# Substitutions in a minibinder against an Ideonella WYL domain protein

The binder covers a surface of β-strands and neighbouring loops on a WYL domain-containing protein from Ideonella. Arginines are plentiful here, among valines, threonines and aromatic side chains.

Target sequence: MSLPPDPSDDPDSPSGVPPGARALQARWRIHYETQDGGVSVRTVQISHLLERGPRQQILGHCETRGKDRAFRIDRIRRAYDLDRACRVDDPLADLRRACEQDDH

Starting binder: NLRKKYNSPSSRLYVAMLREELLDILEEGKKNGSEEEAYKEIMDLVKELRDNDMGDMMIFVMEDMIESGELDDPVMLKMLKEALAEAKALQ

Computed backbone of the complex, before any changes:
Amino acid sequence: MSLPPDPSDDPDSPSGVPPGARALQARWRIHYETQDGGVSVRTVQISHLLERGPRQQILGHCETRGKDRAFRIDRIRRAYDLDRACRVDDPLADLRRACEQDDH
Amino acid sequence: NLRKKYNSPSSRLYVAMLREELLDILEEGKKNGSEEEAYKEIMDLVKELRDNDMGDMMIFVMEDMIESGELDDPVMLKMLKEALAEAKALQ
Repeated sequence: MSLPPDPSDDPDSPSGVPPGARALQARWRIHYETQDGGVSVRTVQISHLLERGPRQQILGHCETRGKDRAFRIDRIRRAYDLDRACRVDDPLADLRRACEQDDH
Repeated sequence: NLRKKYNSPSSRLYVAMLREELLDILEEGKKNGSEEEAYKEIMDLVKELRDNDMGDMMIFVMEDMIESGELDDPVMLKMLKEALAEAKALQ
């Protein structure tokens, strides 16, 4: 199997929450742009938002594939909030709002 | 019972979201001339929903969109009819 090309995109990184990650709870269906230019549809139970550095990511459990991983926000082509049953027009804004609800 | 599941207020919201989700894919595919990619994205959505026990809801939504006449674009309609046929075959 090939090595992961980018550690920030590697869901197989050691477990644990990176410094600076903010906790939230959201269940989204995302249409995620893969490295080969295709789109993969995934259901993710999001647990953290990481905004530090040049890439902003969500961390979560991919429910159908049964694996924890990170997803780059700039690769989320479309998102749908399964708890609210609505389209997510601005993923970063909604994620930040969800983090603020969990900070207490 | 699927009728109970799809007639509740929360089920109607989910149906509306899925309809919007399909329209988002179809409209982008037509606008960008990327119909083959749009079809693959629809089929990946279909498979994801099947794997999450929502395959019947996806079929319901696709059938309703075709029957309602909401799609008057022949390219979008053809794509959706082909996707529906394949979704039923995956059942």

The binder's second helix lies along target His31, Tyr80 and Arg87, while its third runs past target Val39, Val41 and Thr64. All structures and outcomes here come from computational prediction, and none is measured. Each design is compared with the reference, the best binder up to that point.

## p.Asp24Tyr

Under p.Asp24Tyr, predicted affinity drops sharply. Binder Asp24 forms a salt bridge with target Arg87 and hydrogen bonds with Tyr80 and, through its own backbone, Arg78. The variant cannot be placed reliably, plausibly because a bulky, neutral ring disrupts this network.

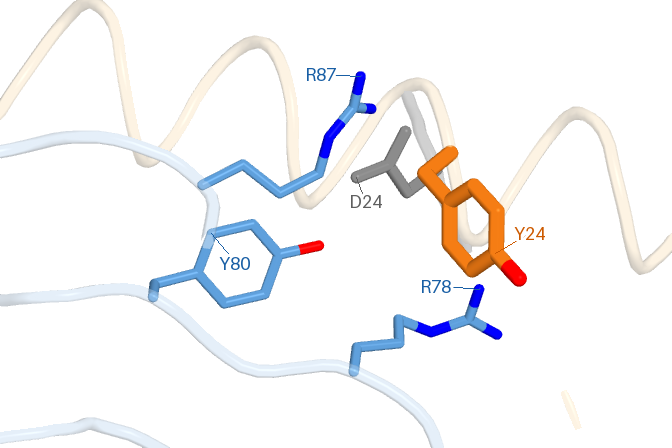
The p.Asp24Tyr variant is overlaid on the earlier pose, with the old side chain gray, the new one orange and target Arg78, Tyr80 and Arg87 blue. Dashes in these pictures mark polar contacts in a single prediction; some don't hold up in repeat predictions, and the text doesn't count them.

## p.Tyr14Phe + p.Glu21Val

In the prediction, p.Tyr14Phe + p.Glu21Val appears to compromise binding severely. Phenylalanine lacks the hydroxyl with which binder Tyr14 can bond to the target's Leu82 backbone. Valine cannot reproduce Glu21's salt bridge to target Arg29 or its hydrogen bond to His31. No dependable complex emerges, and either loss could be responsible.

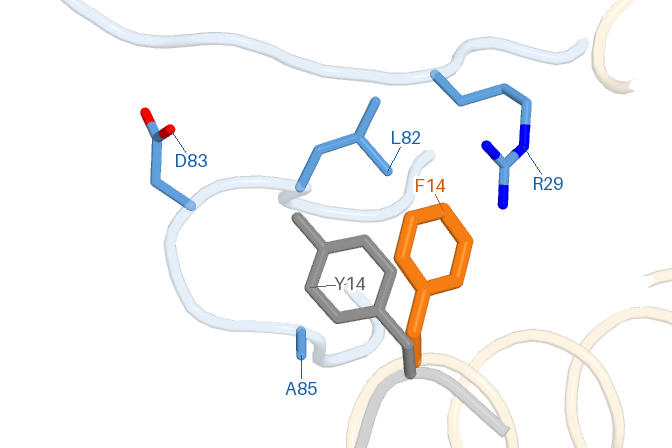
Here p.Tyr14Phe is overlaid on the earlier pose beside target Arg29, Leu82, Asp83 and Ala85.

## p.Asn52Gln

Relative to the reference, p.Asn52Gln is predicted to bind better. Binder Asn52 hydrogen-bonds to target Thr64, whereas Gln52 bonds to Thr43 and Glu63 and rests against Thr43. The extra methylene probably brings the amide within reach of these partners. This design becomes the reference.

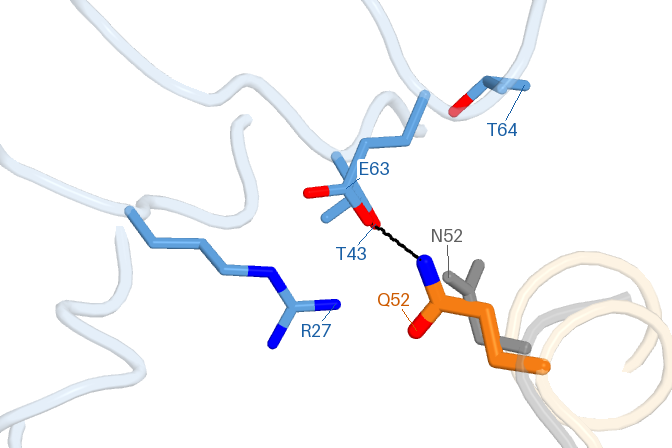
The view shows p.Asn52Gln with target Arg27, Thr43, Glu63 and Thr64.

## p.Glu41Phe + p.Asp51Gly

With p.Glu41Phe + p.Asp51Gly in the binder, computed affinity falls steeply. Binder Glu41, in the third helix, hydrogen-bonds to target His31, pairs with Arg78 and touches Val39. Phe41 lies against His31 and Val39 but forfeits both polar interactions. Binder position 51 has no steady contact in either design, though glycine may loosen the helix.

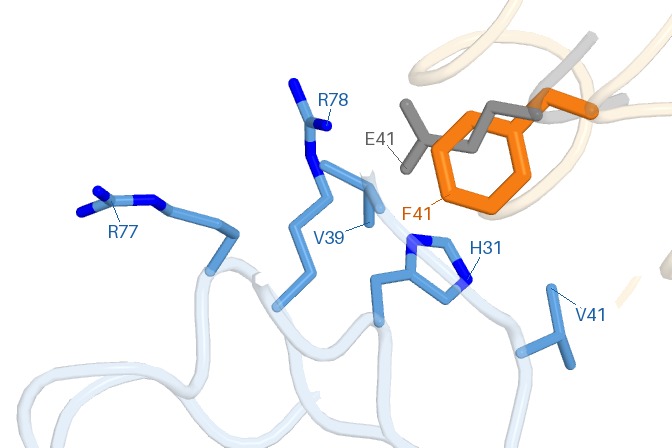
Target His31, Val39, Val41, Arg77 and Arg78 accompany p.Glu41Phe.

## p.Glu41Phe + p.Asp56Glu

Under p.Glu41Phe + p.Asp56Glu, modelled affinity goes far down. Binder Phe41 retains only the contact with target Val39, and neither acid at position 56, in the fourth helix, engages the target steadily. Target Val41 also loses its backbone hydrogen bond with binder Asp44 and its contact with Leu45, suggesting a poorly seated third helix.

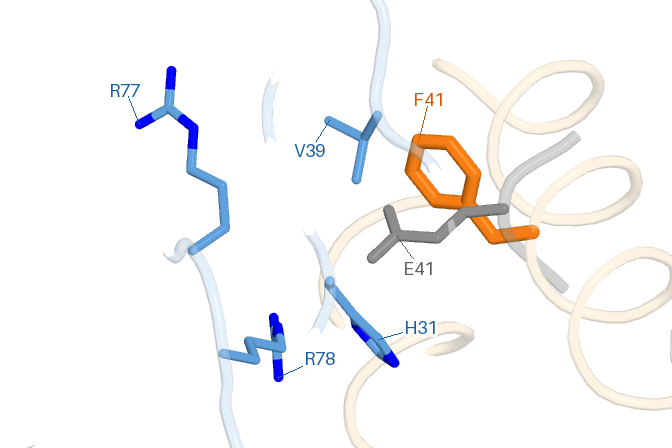
Here p.Glu41Phe appears with target His31, Val39, Arg77 and Arg78.

## p.Glu21Tyr + p.Leu49Arg

As modelled, p.Glu21Tyr + p.Leu49Arg appears to weaken binding greatly. The binder adopts a different pose, in which Tyr21 meets target Met1, Pro4, Pro54 and the Ser2 backbone instead of Arg29, His31 and Tyr80. Binder Leu49 grazes target Arg29, while Arg49 finds no steady partner. Removing an acid and adding a positive charge near that arginine could both hurt.

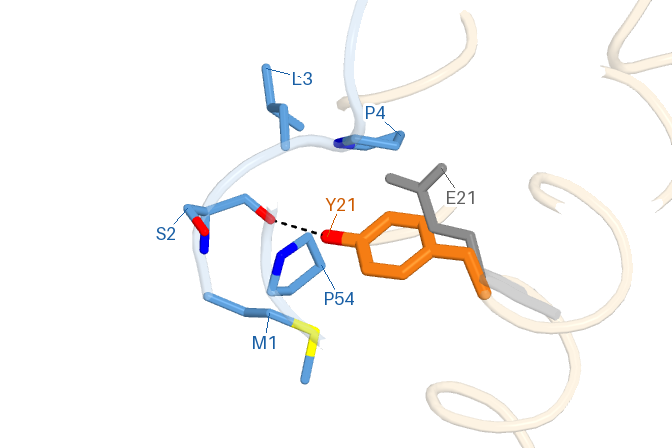
The old binder is overlaid on the new pose at p.Glu21Tyr, with target Met1, Ser2, Leu3, Pro4 and Pro54.

## p.Glu41Asp

Against the reference, p.Glu41Asp is expected to bind far worse. The shorter acid keeps the salt bridge to target Arg78 but loses His31 and Val39, and binder Asp44 loses its bond to the target backbone. New links from binder Glu28 to target Arg77 and binder Lys40 to target Val39 do not compensate. Charge alone seems insufficient here.

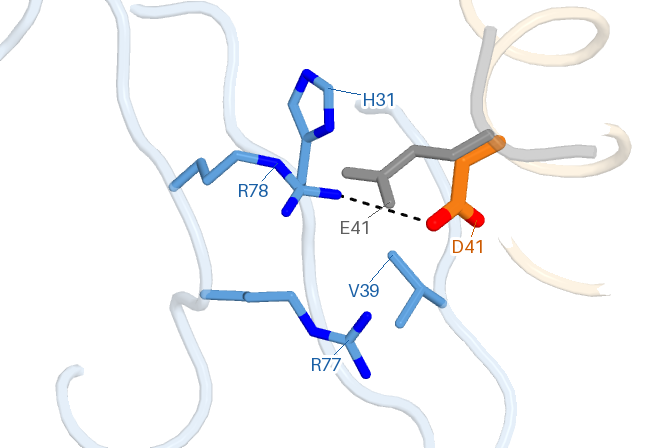
Target His31, Val39, Arg77 and Arg78 are drawn around p.Glu41Asp.

## p.Glu21Ile + p.Leu45Met

When p.Glu21Ile + p.Leu45Met enters the binder, predicted affinity plunges. No reliable placement is found. Isoleucine cannot supply Glu21's polar bonds to target Arg29 and His31, and methionine reshapes the side chain lying against Arg29 and Val41. Each design replacing binder Glu21 fares badly, although each includes a second substitution.

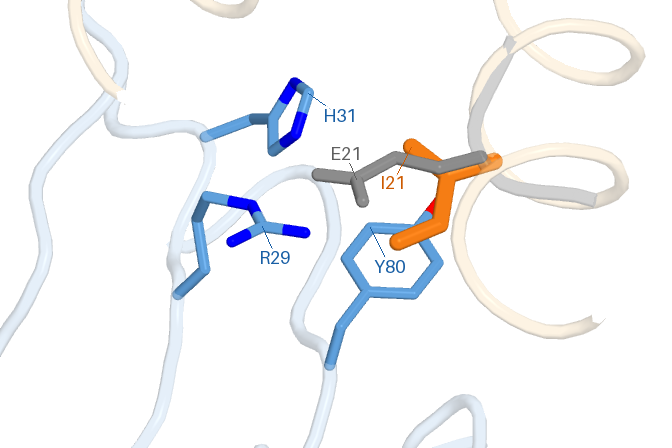
Here p.Glu21Ile is overlaid on the earlier pose with target Arg29, His31 and Tyr80.

## p.Glu41Met

Under p.Glu41Met, computed affinity declines sharply. Methionine touches target His31 and Val39 without the glutamate's hydrogen bond or salt bridge. Binder Glu21, Asp24 and Glu37 gain packing, but Leu45 and Glu48 both lose contact with target Val41, so the cost may spread along the helix.

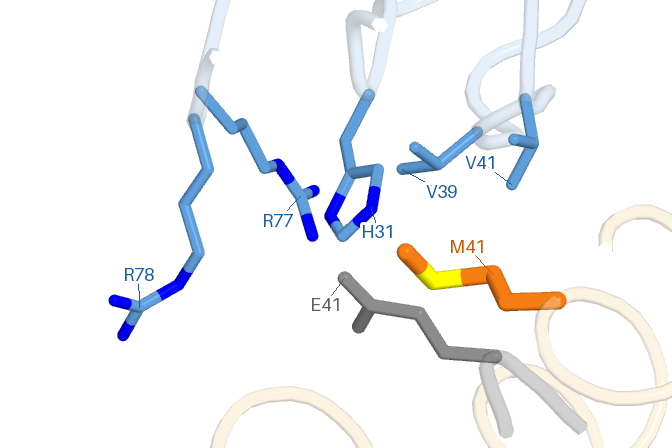
The view shows p.Glu41Met with target His31, Val39, Val41, Arg77 and Arg78.

## p.Leu49Val

By the prediction, p.Leu49Val appears to impair binding severely. Binder Leu49 only brushes target Arg29, yet the variant has no trustworthy bound arrangement. The contacts do not explain this. Valine's β-branched shape may suit the helix or the binder's core poorly.

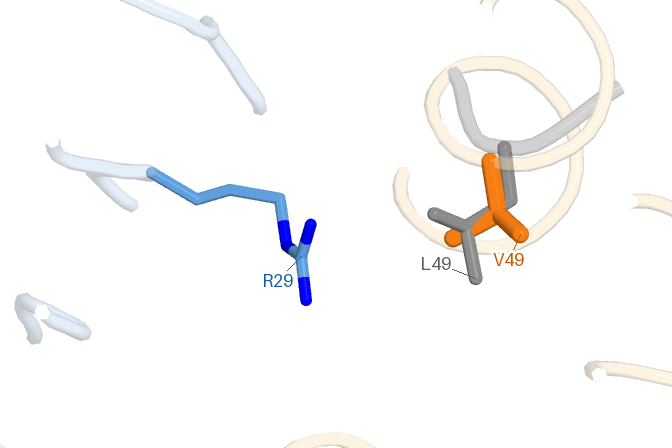
Here p.Leu49Val is overlaid on the earlier pose beside target Arg29.

## p.Glu41Phe

Relative to the reference, p.Glu41Phe alone is predicted to bind far worse. Its position on the target is uncertain. In this background, the ring apparently cannot make up for the glutamate's bonds to target His31 and Arg78.

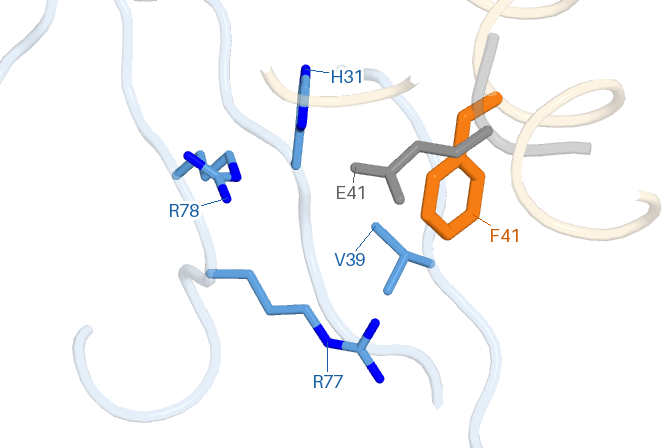
Target His31, Val39, Arg77 and Arg78 are shown with p.Glu41Phe.

## p.Glu48Tyr + p.Leu49Arg

With p.Glu48Tyr + p.Leu49Arg in place, modelled affinity falls heavily. Binder Glu48 hydrogen-bonds to target Thr64 and to both the side chain and backbone of Thr43, an arrangement tyrosine is unlikely to match. Binder Arg49 may also repel target Arg29. No convincing complex forms, and the two effects cannot be separated.

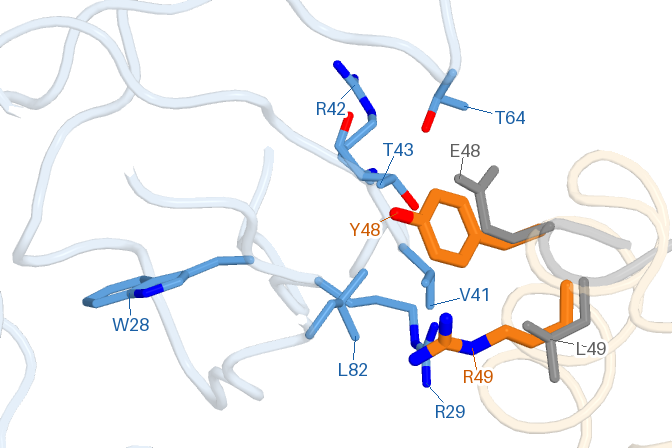
The p.Glu48Tyr + p.Leu49Arg variant is overlaid on the earlier pose with target Trp28, Arg29, Val41, Arg42, Thr43, Thr64 and Leu82.

## p.Leu45Lys

Under p.Leu45Lys, expected affinity drops steeply. Binder Leu45 nestles against target Arg29 and Val41, and the variant cannot be positioned with confidence. A positive charge probably fits badly between an arginine and a hydrophobic side chain.

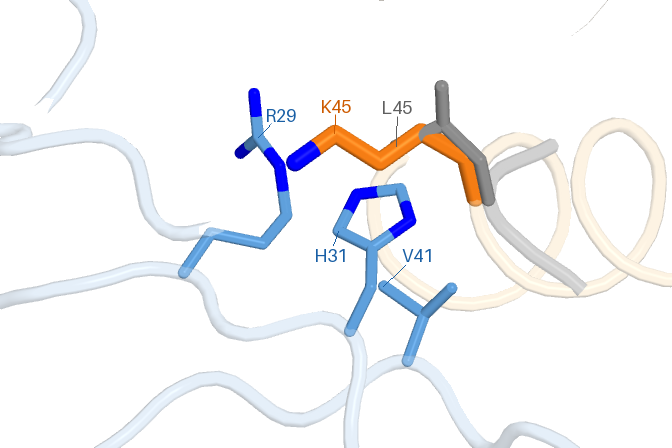
Here p.Leu45Lys is overlaid on the earlier pose with target Arg29, His31 and Val41.

## p.Leu13Gln + p.Glu41Phe

As computed, p.Leu13Gln + p.Glu41Phe appears to boost binding. Binder Phe41 now lies against target His31, Val39, Ser40 and Arg77. Binder Glu28 and Glu37 gain salt bridges to target Arg77, and Glu37 also meets Val39, perhaps offsetting the lost acid.

Because p.Glu41Phe alone fares badly against the same reference, Gln13 makes the difference in this pairing. Its contacts do not show why: like leucine, it only skims target Ala85 from the second helix. Both substitutions join Gln52 in the new reference.

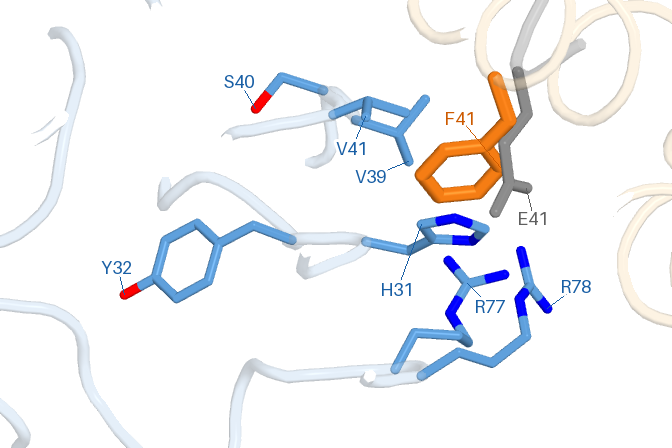
The view shows p.Glu41Phe with target His31, Tyr32, Val39, Ser40, Val41, Arg77 and Arg78.

## p.Glu37Lys + p.Phe41Tyr

Compared with that reference, p.Glu37Lys + p.Phe41Tyr is predicted to bind much worse. The pose shifts, Lys37 loses the glutamate's contacts with target Val39 and Arg77, and Tyr41 keeps only His31 and Val39. Charge reversal near Arg77 is a plausible cause, though the added hydroxyl may contribute.

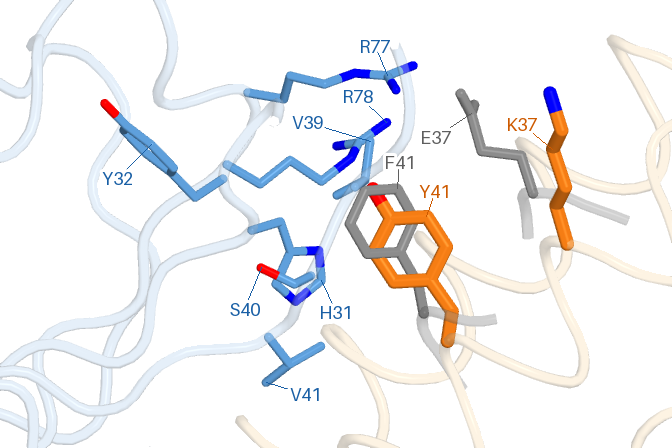
Target His31, Tyr32, Val39, Ser40, Val41, Arg77 and Arg78 accompany p.Glu37Lys + p.Phe41Tyr.

## p.Asp44Ala

When p.Asp44Ala goes into the binder, predicted affinity rises. Alanine gives up a hydrogen bond to the target's Val41 backbone but sits against both Ser40 and Val41. Binder Phe41 trades target Ser40 for Tyr32, while binder Glu48 and Asp51 gain contact with target Arg42 and Thr64, respectively. Binder Glu37 and Lys40 lose target Val39. A small, neutral side chain may let the helix settle more comfortably. Ala44 is carried forward.

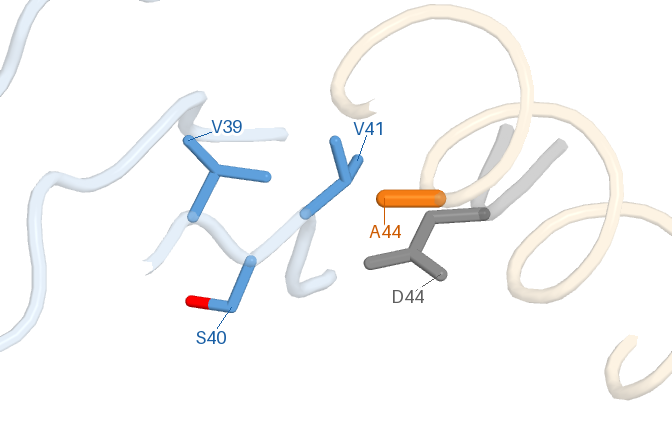
Here p.Asp44Ala appears with target Val39, Ser40 and Val41.

## p.Glu37Asp

Under p.Glu37Asp, modelled affinity holds roughly steady. Either acid forms a salt bridge with target Arg77, suggesting that charge matters more than length here. The reference keeps Glu37.

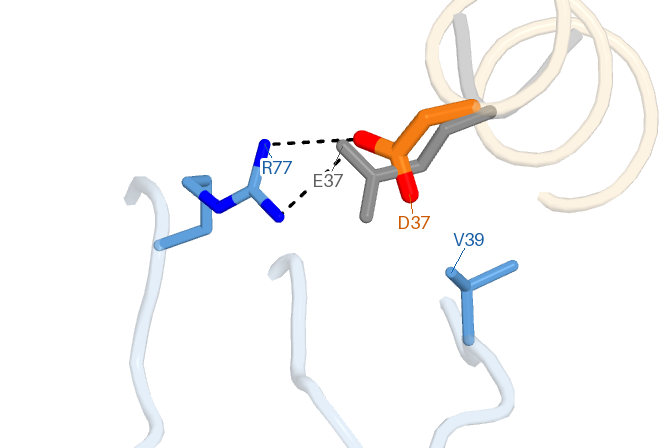
Target Val39 and Arg77 are drawn beside p.Glu37Asp.

## p.Leu13Gln + p.Glu41Phe + p.Asp44Ala + p.Asn52Gln

The best design combines these four substitutions. It is predicted to bind far better than the starting binder, with a confidently modelled interface.

Final binder: NLRKKYNSPSSRQYVAMLREELLDILEEGKKNGSEEEAYKFIMALVKELRDQDMGDMMIFVMEDMIESGELDDPVMLKMLKEALAEAKALQ

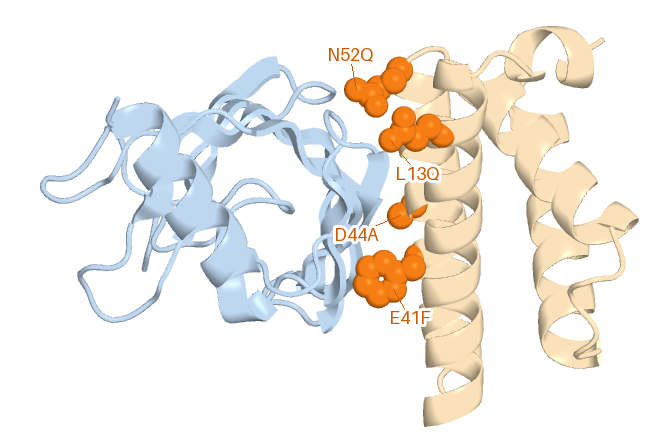
The whole complex shows the target in pale blue, the binder in pale orange and the substituted side chains as orange spheres.

## What this target wants from a binder

The predictions favor acids facing the target's arginines: binder Glu21 at Arg29, Glu20 and Asp24 at Arg87, Glu28 at Arg77 and Arg78, and either acid at position 37 for Arg77. Hydrophobic contact comes from binder Met17, against target Tyr80, Leu82, Ala85 and Cys86, and from binder Leu45, against target Arg29 and Val41.

Along the third helix, they favor a small alanine at 44, with Glu48 and Gln52 reaching the polar patch around target Thr43. Binder Phe41 is favored only alongside Gln13, which bonds to the target's Arg84 backbone in the final complex. Without Gln13, glutamate at 41 outperforms every replacement tried.

The predictions disfavor tyrosine at binder position 24, lysine at 45 and valine at 49. Paired substitutions also argue, less directly, against removing the acids at 21, 37 and 48 or placing arginine at 49.